# A minibinder against a retrotransposon gag domain protein

The starting design is a 63-residue minibinder that lays three helices and a long loop against a retrotransposon gag domain-containing protein from Escallonia herrerae. All structures and effects on binding described here are computed predictions, not laboratory measurements.

Target sequence: MPQCDLYDGSGDPGDHVYQFQTNMLLLQVSDAVMCRAFPTTLRKAAHAWFKSLRPRSIHSFAHISDLFQKHFMGSRIRRKNSISLLNVVQERHESLLRYLGRFNAATLEIDNLDESVKYTAFLCGL

Starting binder: MSREEMFSKFSKKELKNLLKYGKTILKLMENQPNTDDIIMVPSDKEIIDEIKGVIKELEELLQ

Computed backbone of the complex, before any changes:
């Protein structure tokens, strides 16, 4: 079958929207068709997400696609690697507390961060 | 530019792929009628008739 992949909450939601939107634009269907058809491509967690939306809340494909990507992209955002922590260095007039805050914020963007790597990078930035 | 004019610029392979995609979407929509009120757009009947029209145009171009 041509690429009509179903989305179940895993995988890149941006790729799903891009594939769906491209085919719909090539078919030259209305925005209304896109809105009504898009939920039929959703399964499992993605279908449950759609059903959780507020009544009468979706008026365009741009809106539902944005909400969809924001919801599922949050769990699928490509994270930085631990080498990026080496860019977090205590500034000349920065208190230890502020440095710790900036360092901790940077660590939240890294998946599967080894604690020994984290500790070493923290000390290196002092 | 009209839909018919746009489709005339596609290869036969591209038209066949679009037709298969359109038929798949139609099947999904017919098997899952939208009975919730989350989306504020025309009724399912109007939407289904629109995509059936597109499918018919593609089939005519592929004859």

The binder's first two helices gather Phe7, Leu18 and Tyr21 around target Leu27 and set Ile25 on target Met24. The loop that follows pairs its backbone with target Arg56 through Ile58 and rests Ile38 against target Phe50. In the third helix, Asp44 forms a salt bridge with target Arg36, and Glu50 hydrogen bonds to target Ser30.

Residues are the binder's unless marked as the target's. Each mutant is made from and compared with the parent, the best design so far, and only a higher-ranking mutant is carried forward.

1. Lys20 to Arg, Met29 to His and Met40 to Glu are together predicted to weaken binding. In the second helix, His29 loses methionine's contact with target Ala37, and Leu28 leaves target Thr40. Glu40 keeps the old loop contacts, so poorer helix packing may be the cause.

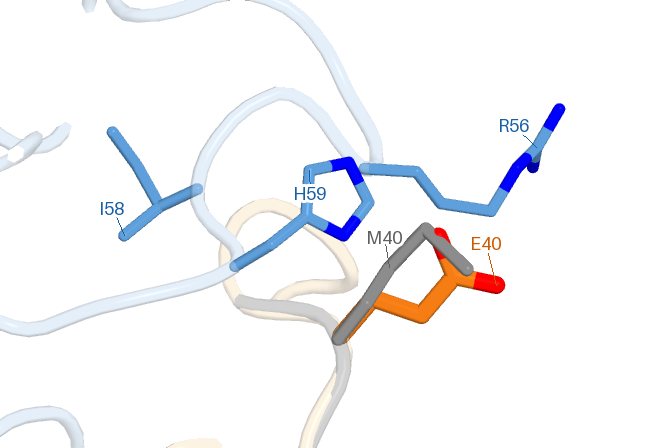
Met40 to Glu, with the old side chain gray, the new one orange, and target Arg56, Ile58 and His59 blue. Only one of the repeated predictions is pictured each time, with dashes for its possible hydrogen bonds; the description keeps to bonds found in a majority of the models.

2. Met6 to Phe with Asn17 to Ser is predicted to be tolerated, leaving the rank about level and the parent in place. The ring on the first helix adds target Leu26, while the short serine largely withdraws from target Pro2, perhaps an even trade.

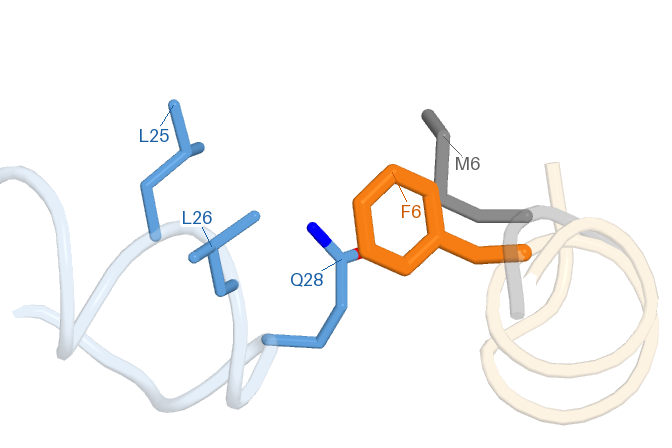
Met6 to Phe beside target Leu25, Leu26 and Gln28.

3. Ile25 to Gly with Gln32 to Ala ranks far lower. Gln32 was only grazing the target, whereas Ile25 covered target Met24. Glycine removes that hydrophobic contact and tends to destabilize helices, making it the likelier cause.

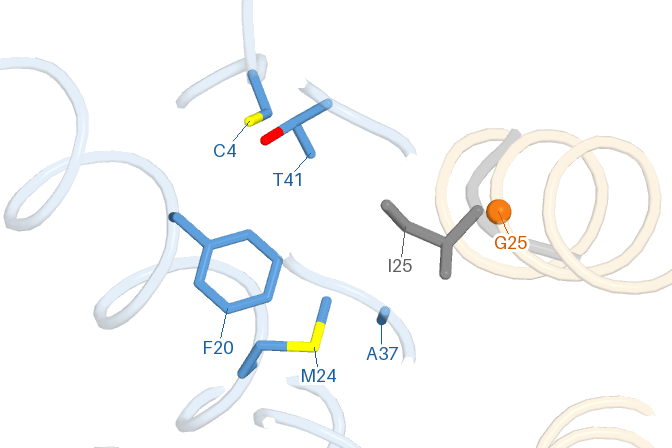
Ile25 to Gly near target Phe20, Met24 and Ala37.

4. With Tyr21 to Gly, Ile38 to Trp and Ile47 to Val, the modelled interface deteriorates sharply. Trp38 and Val47 retain their packing partners. Suspicion falls on the loss of the tyrosine, whose broad side chain spanned target Gln3, Cys4, Asn23 and Leu27.

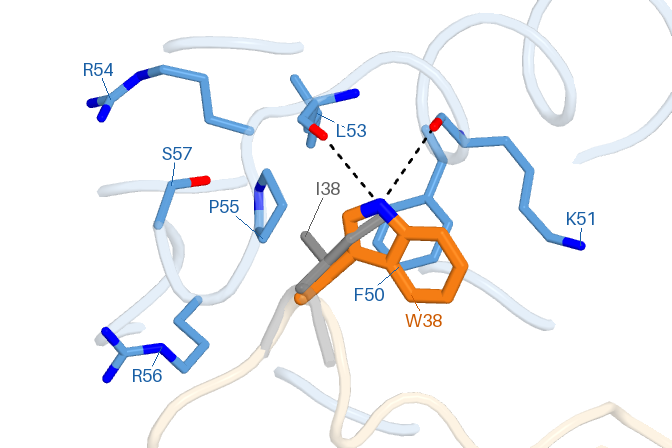
Ile38 to Trp beside target Phe50, Lys51 and Leu53.

5. Pro42 to Gly with Asp44 to His is predicted to strengthen binding, and this mutant becomes the parent. It gives up the salt bridge and proline's contact with target Ala32, but the backbones of Asp36 and Ile39 gain hydrogen bonds to target Arg56 and Arg36, respectively. A more flexible loop may settle better onto this surface.

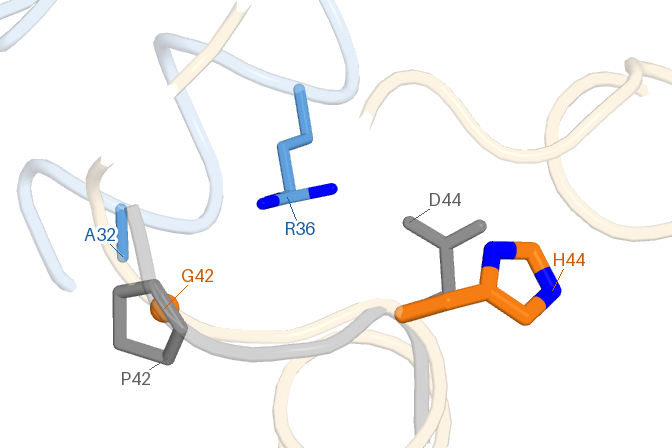
Pro42 to Gly and Asp44 to His near target Ala32 and Arg36, with the old binder overlaid on the new pose.

6. Asp37 to Leu with Val54 to Leu ranks lower. Leu54, in the third helix, reaches target Leu27, but Leu37 keeps just its backbone bond and finds no hydrophobic partner. Neighbouring Asp36 loses its bond to target Arg56, which may outweigh the added packing.

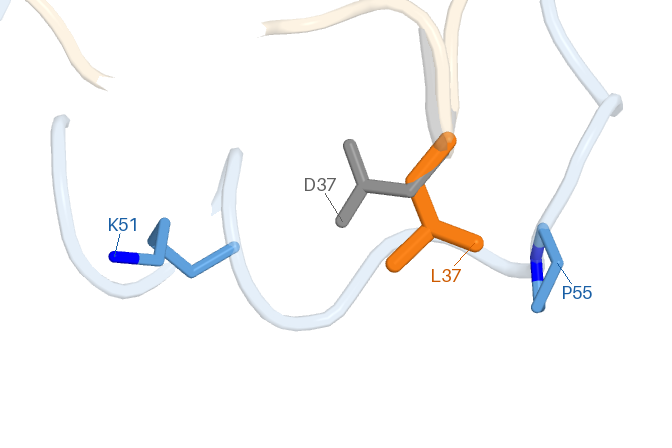
Asp37 to Leu near target Lys51 and Pro55.

7. Asp37 to Lys with Met40 to Ala is predicted to be advantageous, and both are carried forward. The loop appears to slip by one residue. Lys37 now lies against target Phe50, Lys51 and Leu53, hydrogen bonding to the backbone of the last two. Ala40 is nearly free, and Ile39 inherits its backbone pairing with target Ile58. Either mutation could drive the shift.

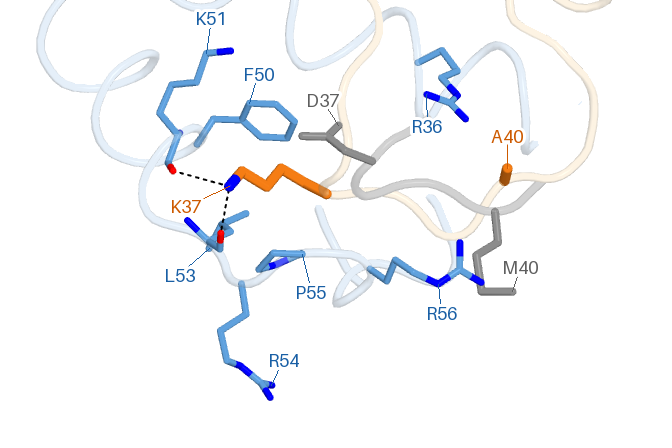
Asp37 to Lys and Met40 to Ala, overlaid near target Arg36, Phe50 and Arg56.

8. The mutant with Arg3 to Gln and Glu50 to Asp is predicted to bind more weakly. Gln3 still meets target Gln28, but Asp50 loses the hydrogen bonds to target Ser30. Aspartate, one methylene shorter, probably cannot reach.

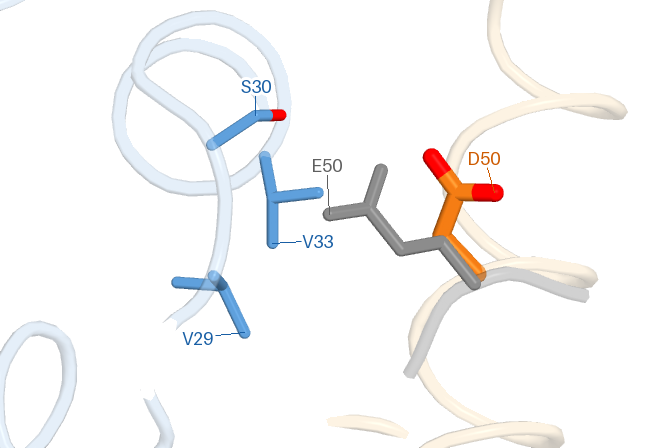
Glu50 to Asp beside target Val29, Ser30 and Val33.

9. Gln32 to Thr, Ile38 to Val and Val54 to Trp are predicted to be severely damaging. Thr32 drops a hydrogen bond to the backbone of target Thr40, and Val38 moves onto target Phe50. Trp54 adds target Val29, but its bulk may disturb Glu50, which loses its bond to the backbone of target Ser30.

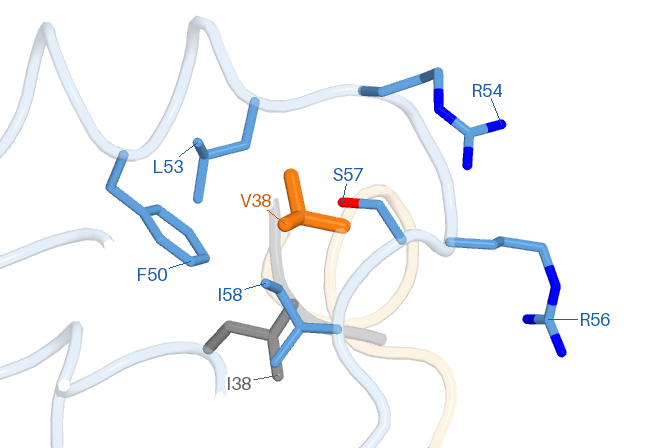
Ile38 to Val, overlaid near target Phe50, Leu53 and Ile58.

10. Phe7 to Ser, Ile38 to Val and Ile47 to Glu leave the rank essentially unchanged and are not kept. The first helix sheds packing against target Leu27 and Gln28, while Val38 again moves onto target Phe50. Glu47 preserves isoleucine's contacts and adds a bond to the backbone of target Val33, possibly compensating.

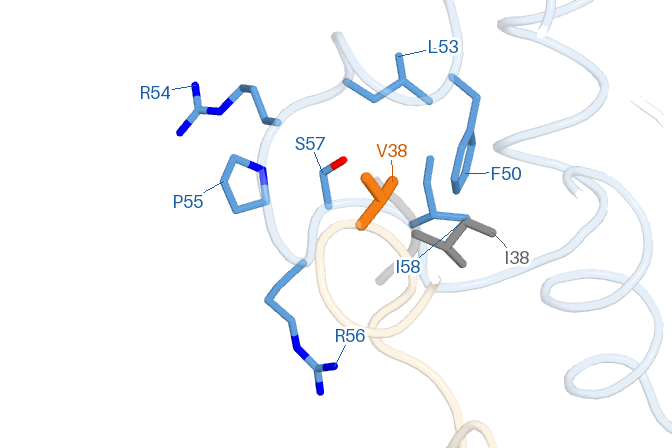
Ile38 to Val, overlaid beside target Phe50 and Arg56 through Ile58.

11. Arg3 to Ile, Leu18 to Asp and Ile38 to Ala are predicted to weaken binding. Ile3 lets go of target Gln28, and Asp18 scarcely reaches target Leu26 and Leu27, a greasy patch ill suited to a carboxylate. Ala38 manages both backbone pairing and contact with target Phe50, so the helix mutations seem more responsible.

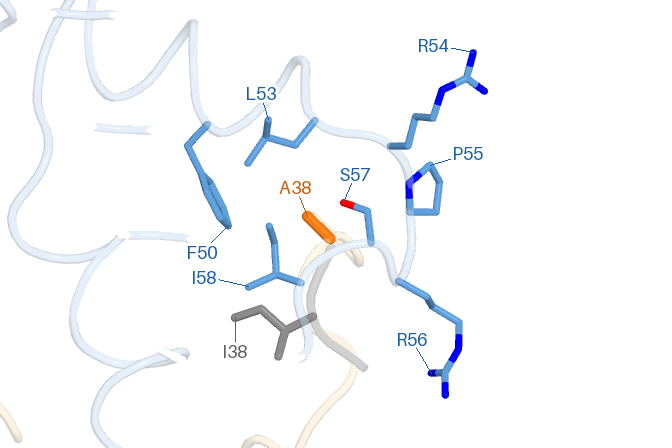
Ile38 to Ala near target Phe50, Leu53 and Arg56.

12. Arg3 to Tyr, Ile39 to Phe and Glu50 to Leu rank lower. Tyr3 stays on target Gln28, while Phe39 keeps its backbone bond to target Ile58 but no longer packs there. Leucine cannot supply glutamate's hydrogen bonds to target Ser30, a loss that probably matters again.

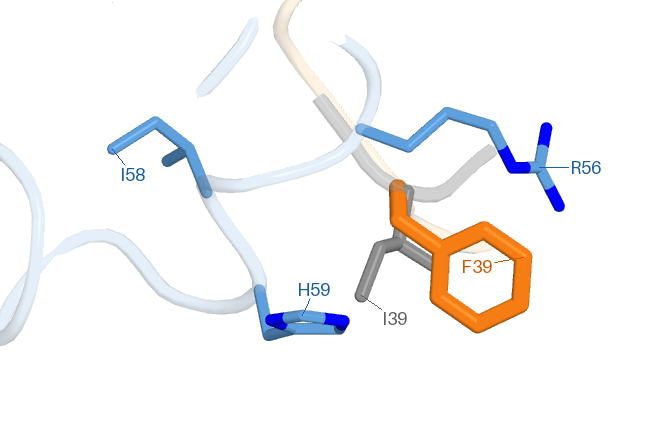
Ile39 to Phe beside target Arg56, Ile58 and His59.

13. With Thr24 to Leu and Lys37 to Trp, the modelled interface deteriorates. Leu24 keeps threonine's contact with target Cys4. Trp37 abandons lysine's site by target Phe50 and lies against target Pro55, where the large ring may be awkward to accommodate.

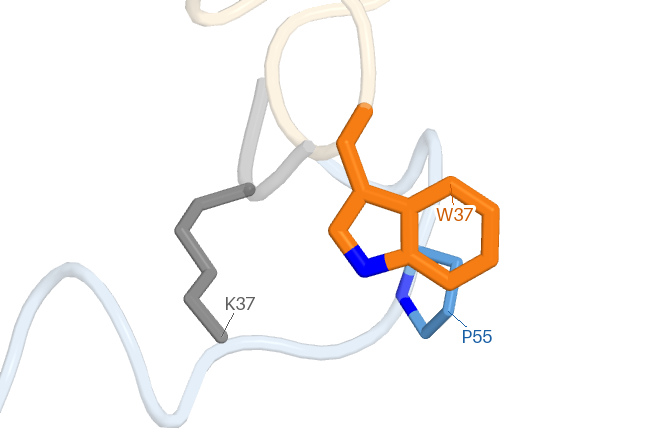
Lys37 to Trp, overlaid beside target Pro55.

14. Met29 to Leu, Asp36 to Glu and Lys37 to Leu are predicted to be tolerated without gain, so the parent stands. Leu29 preserves contact with target Arg36 and Ala37, and Glu36 moves from target Pro55 to that arginine. Leu37 also vacates the site by target Phe50, suggesting that lysine's contacts there are dispensable.

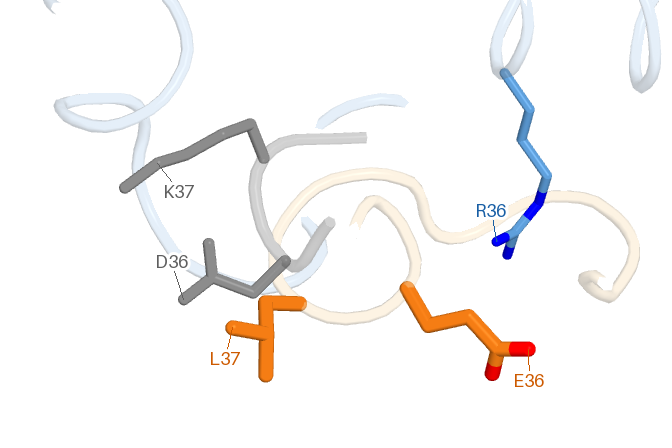
Lys37 to Leu and Asp36 to Glu, overlaid near target Arg36.

15. Ile39 to Leu with Gly42 to Trp is predicted to be damaging. Where glycine made little contact, tryptophan spreads over target Ala32, Cys35, Ile58 and His59. However, residue 39 loses its backbone pairing with target Ile58, so the added bulk may come at the expense of the loop's fit.

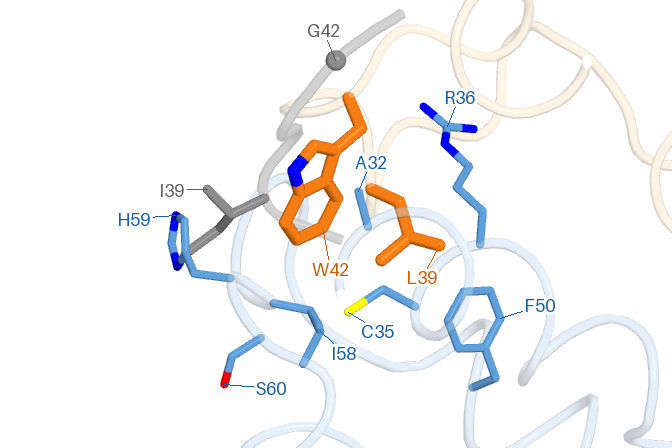
Ile39 to Leu and Gly42 to Trp, overlaid among target Cys35, Arg36, Ile58 and His59.

16. Leu18 to Glu, Met29 to Asp and Gln32 to Tyr rank much lower. Tyr32 gains target Pro39 and His47, but Glu18 loses target Leu27, and Asp29 loses target Arg36 and Ala37. Placing charges on the second helix's hydrophobic face probably overwhelms any benefit from the ring.

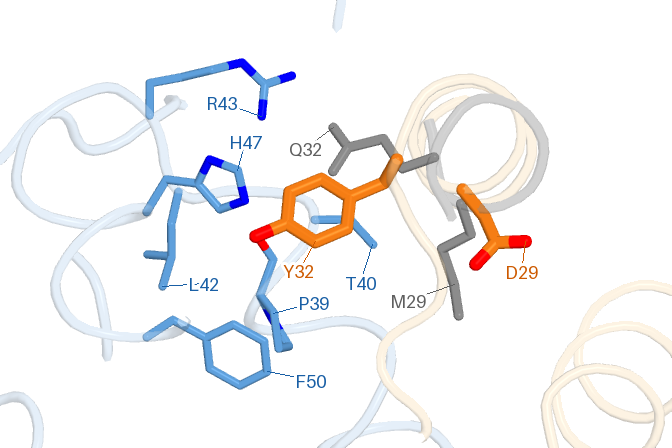
Gln32 to Tyr and Met29 to Asp, overlaid near target Pro39, Thr40 and His47.

17. The mutant with Leu28 to Met, Gln32 to Met and Ile47 to Ala is predicted to bind more tightly and becomes the parent. Met28 extends from target Thr40 to target Cys4 and Thr41. Met32 trades a hydrogen bond for packing against target Pro39, while Ala47 gives up target Ala32. The flexible methionines plausibly fill out this edge of the interface.

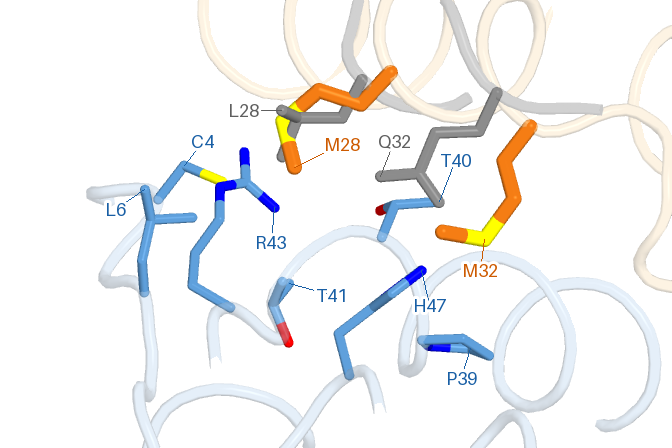
Leu28 to Met and Gln32 to Met beside target Cys4, Pro39, Thr40 and Thr41.

Mutant 17 is the best overall, ranking far above the start with a confidently predicted interface. It carries Leu28 to Met, Gln32 to Met, Asp37 to Lys, Met40 to Ala, Pro42 to Gly, Asp44 to His and Ile47 to Ala. Its loop is back in the original register, with Ile38 against target Phe50, and Asp36 now forms a salt bridge with target Arg36.

Final binder: MSREEMFSKFSKKELKNLLKYGKTILKMMENMPNTDKIIAVGSHKEAIDEIKGVIKELEELLQ

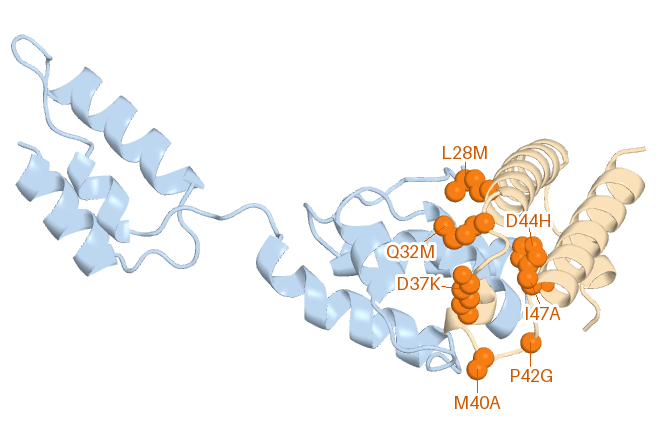
The final complex, with the target pale blue, the binder pale orange and the side chains changed from the start as orange spheres.

No mutation is tested alone, so preferences at single positions are inferences. The predictions favor a hydrophobic second helix: Leu18, Tyr21 and Ile25 over target Met24, Leu26 and Leu27, methionine or leucine at 29, and flexible nonpolar side chains at 28 and nearby 32, around target Thr40. They also favor glutamate at 50, long enough to reach target Ser30, and a loop that pairs with the backbone of target Arg56 through Ile58, with aliphatic residues at 38 and 39 and small ones at 40 and 42. They disfavor glycine or acidic residues on the second helix's contact face, a shorter or nonpolar residue at 50, and tryptophan at 37, 38, 42 or 54, even where it adds contacts.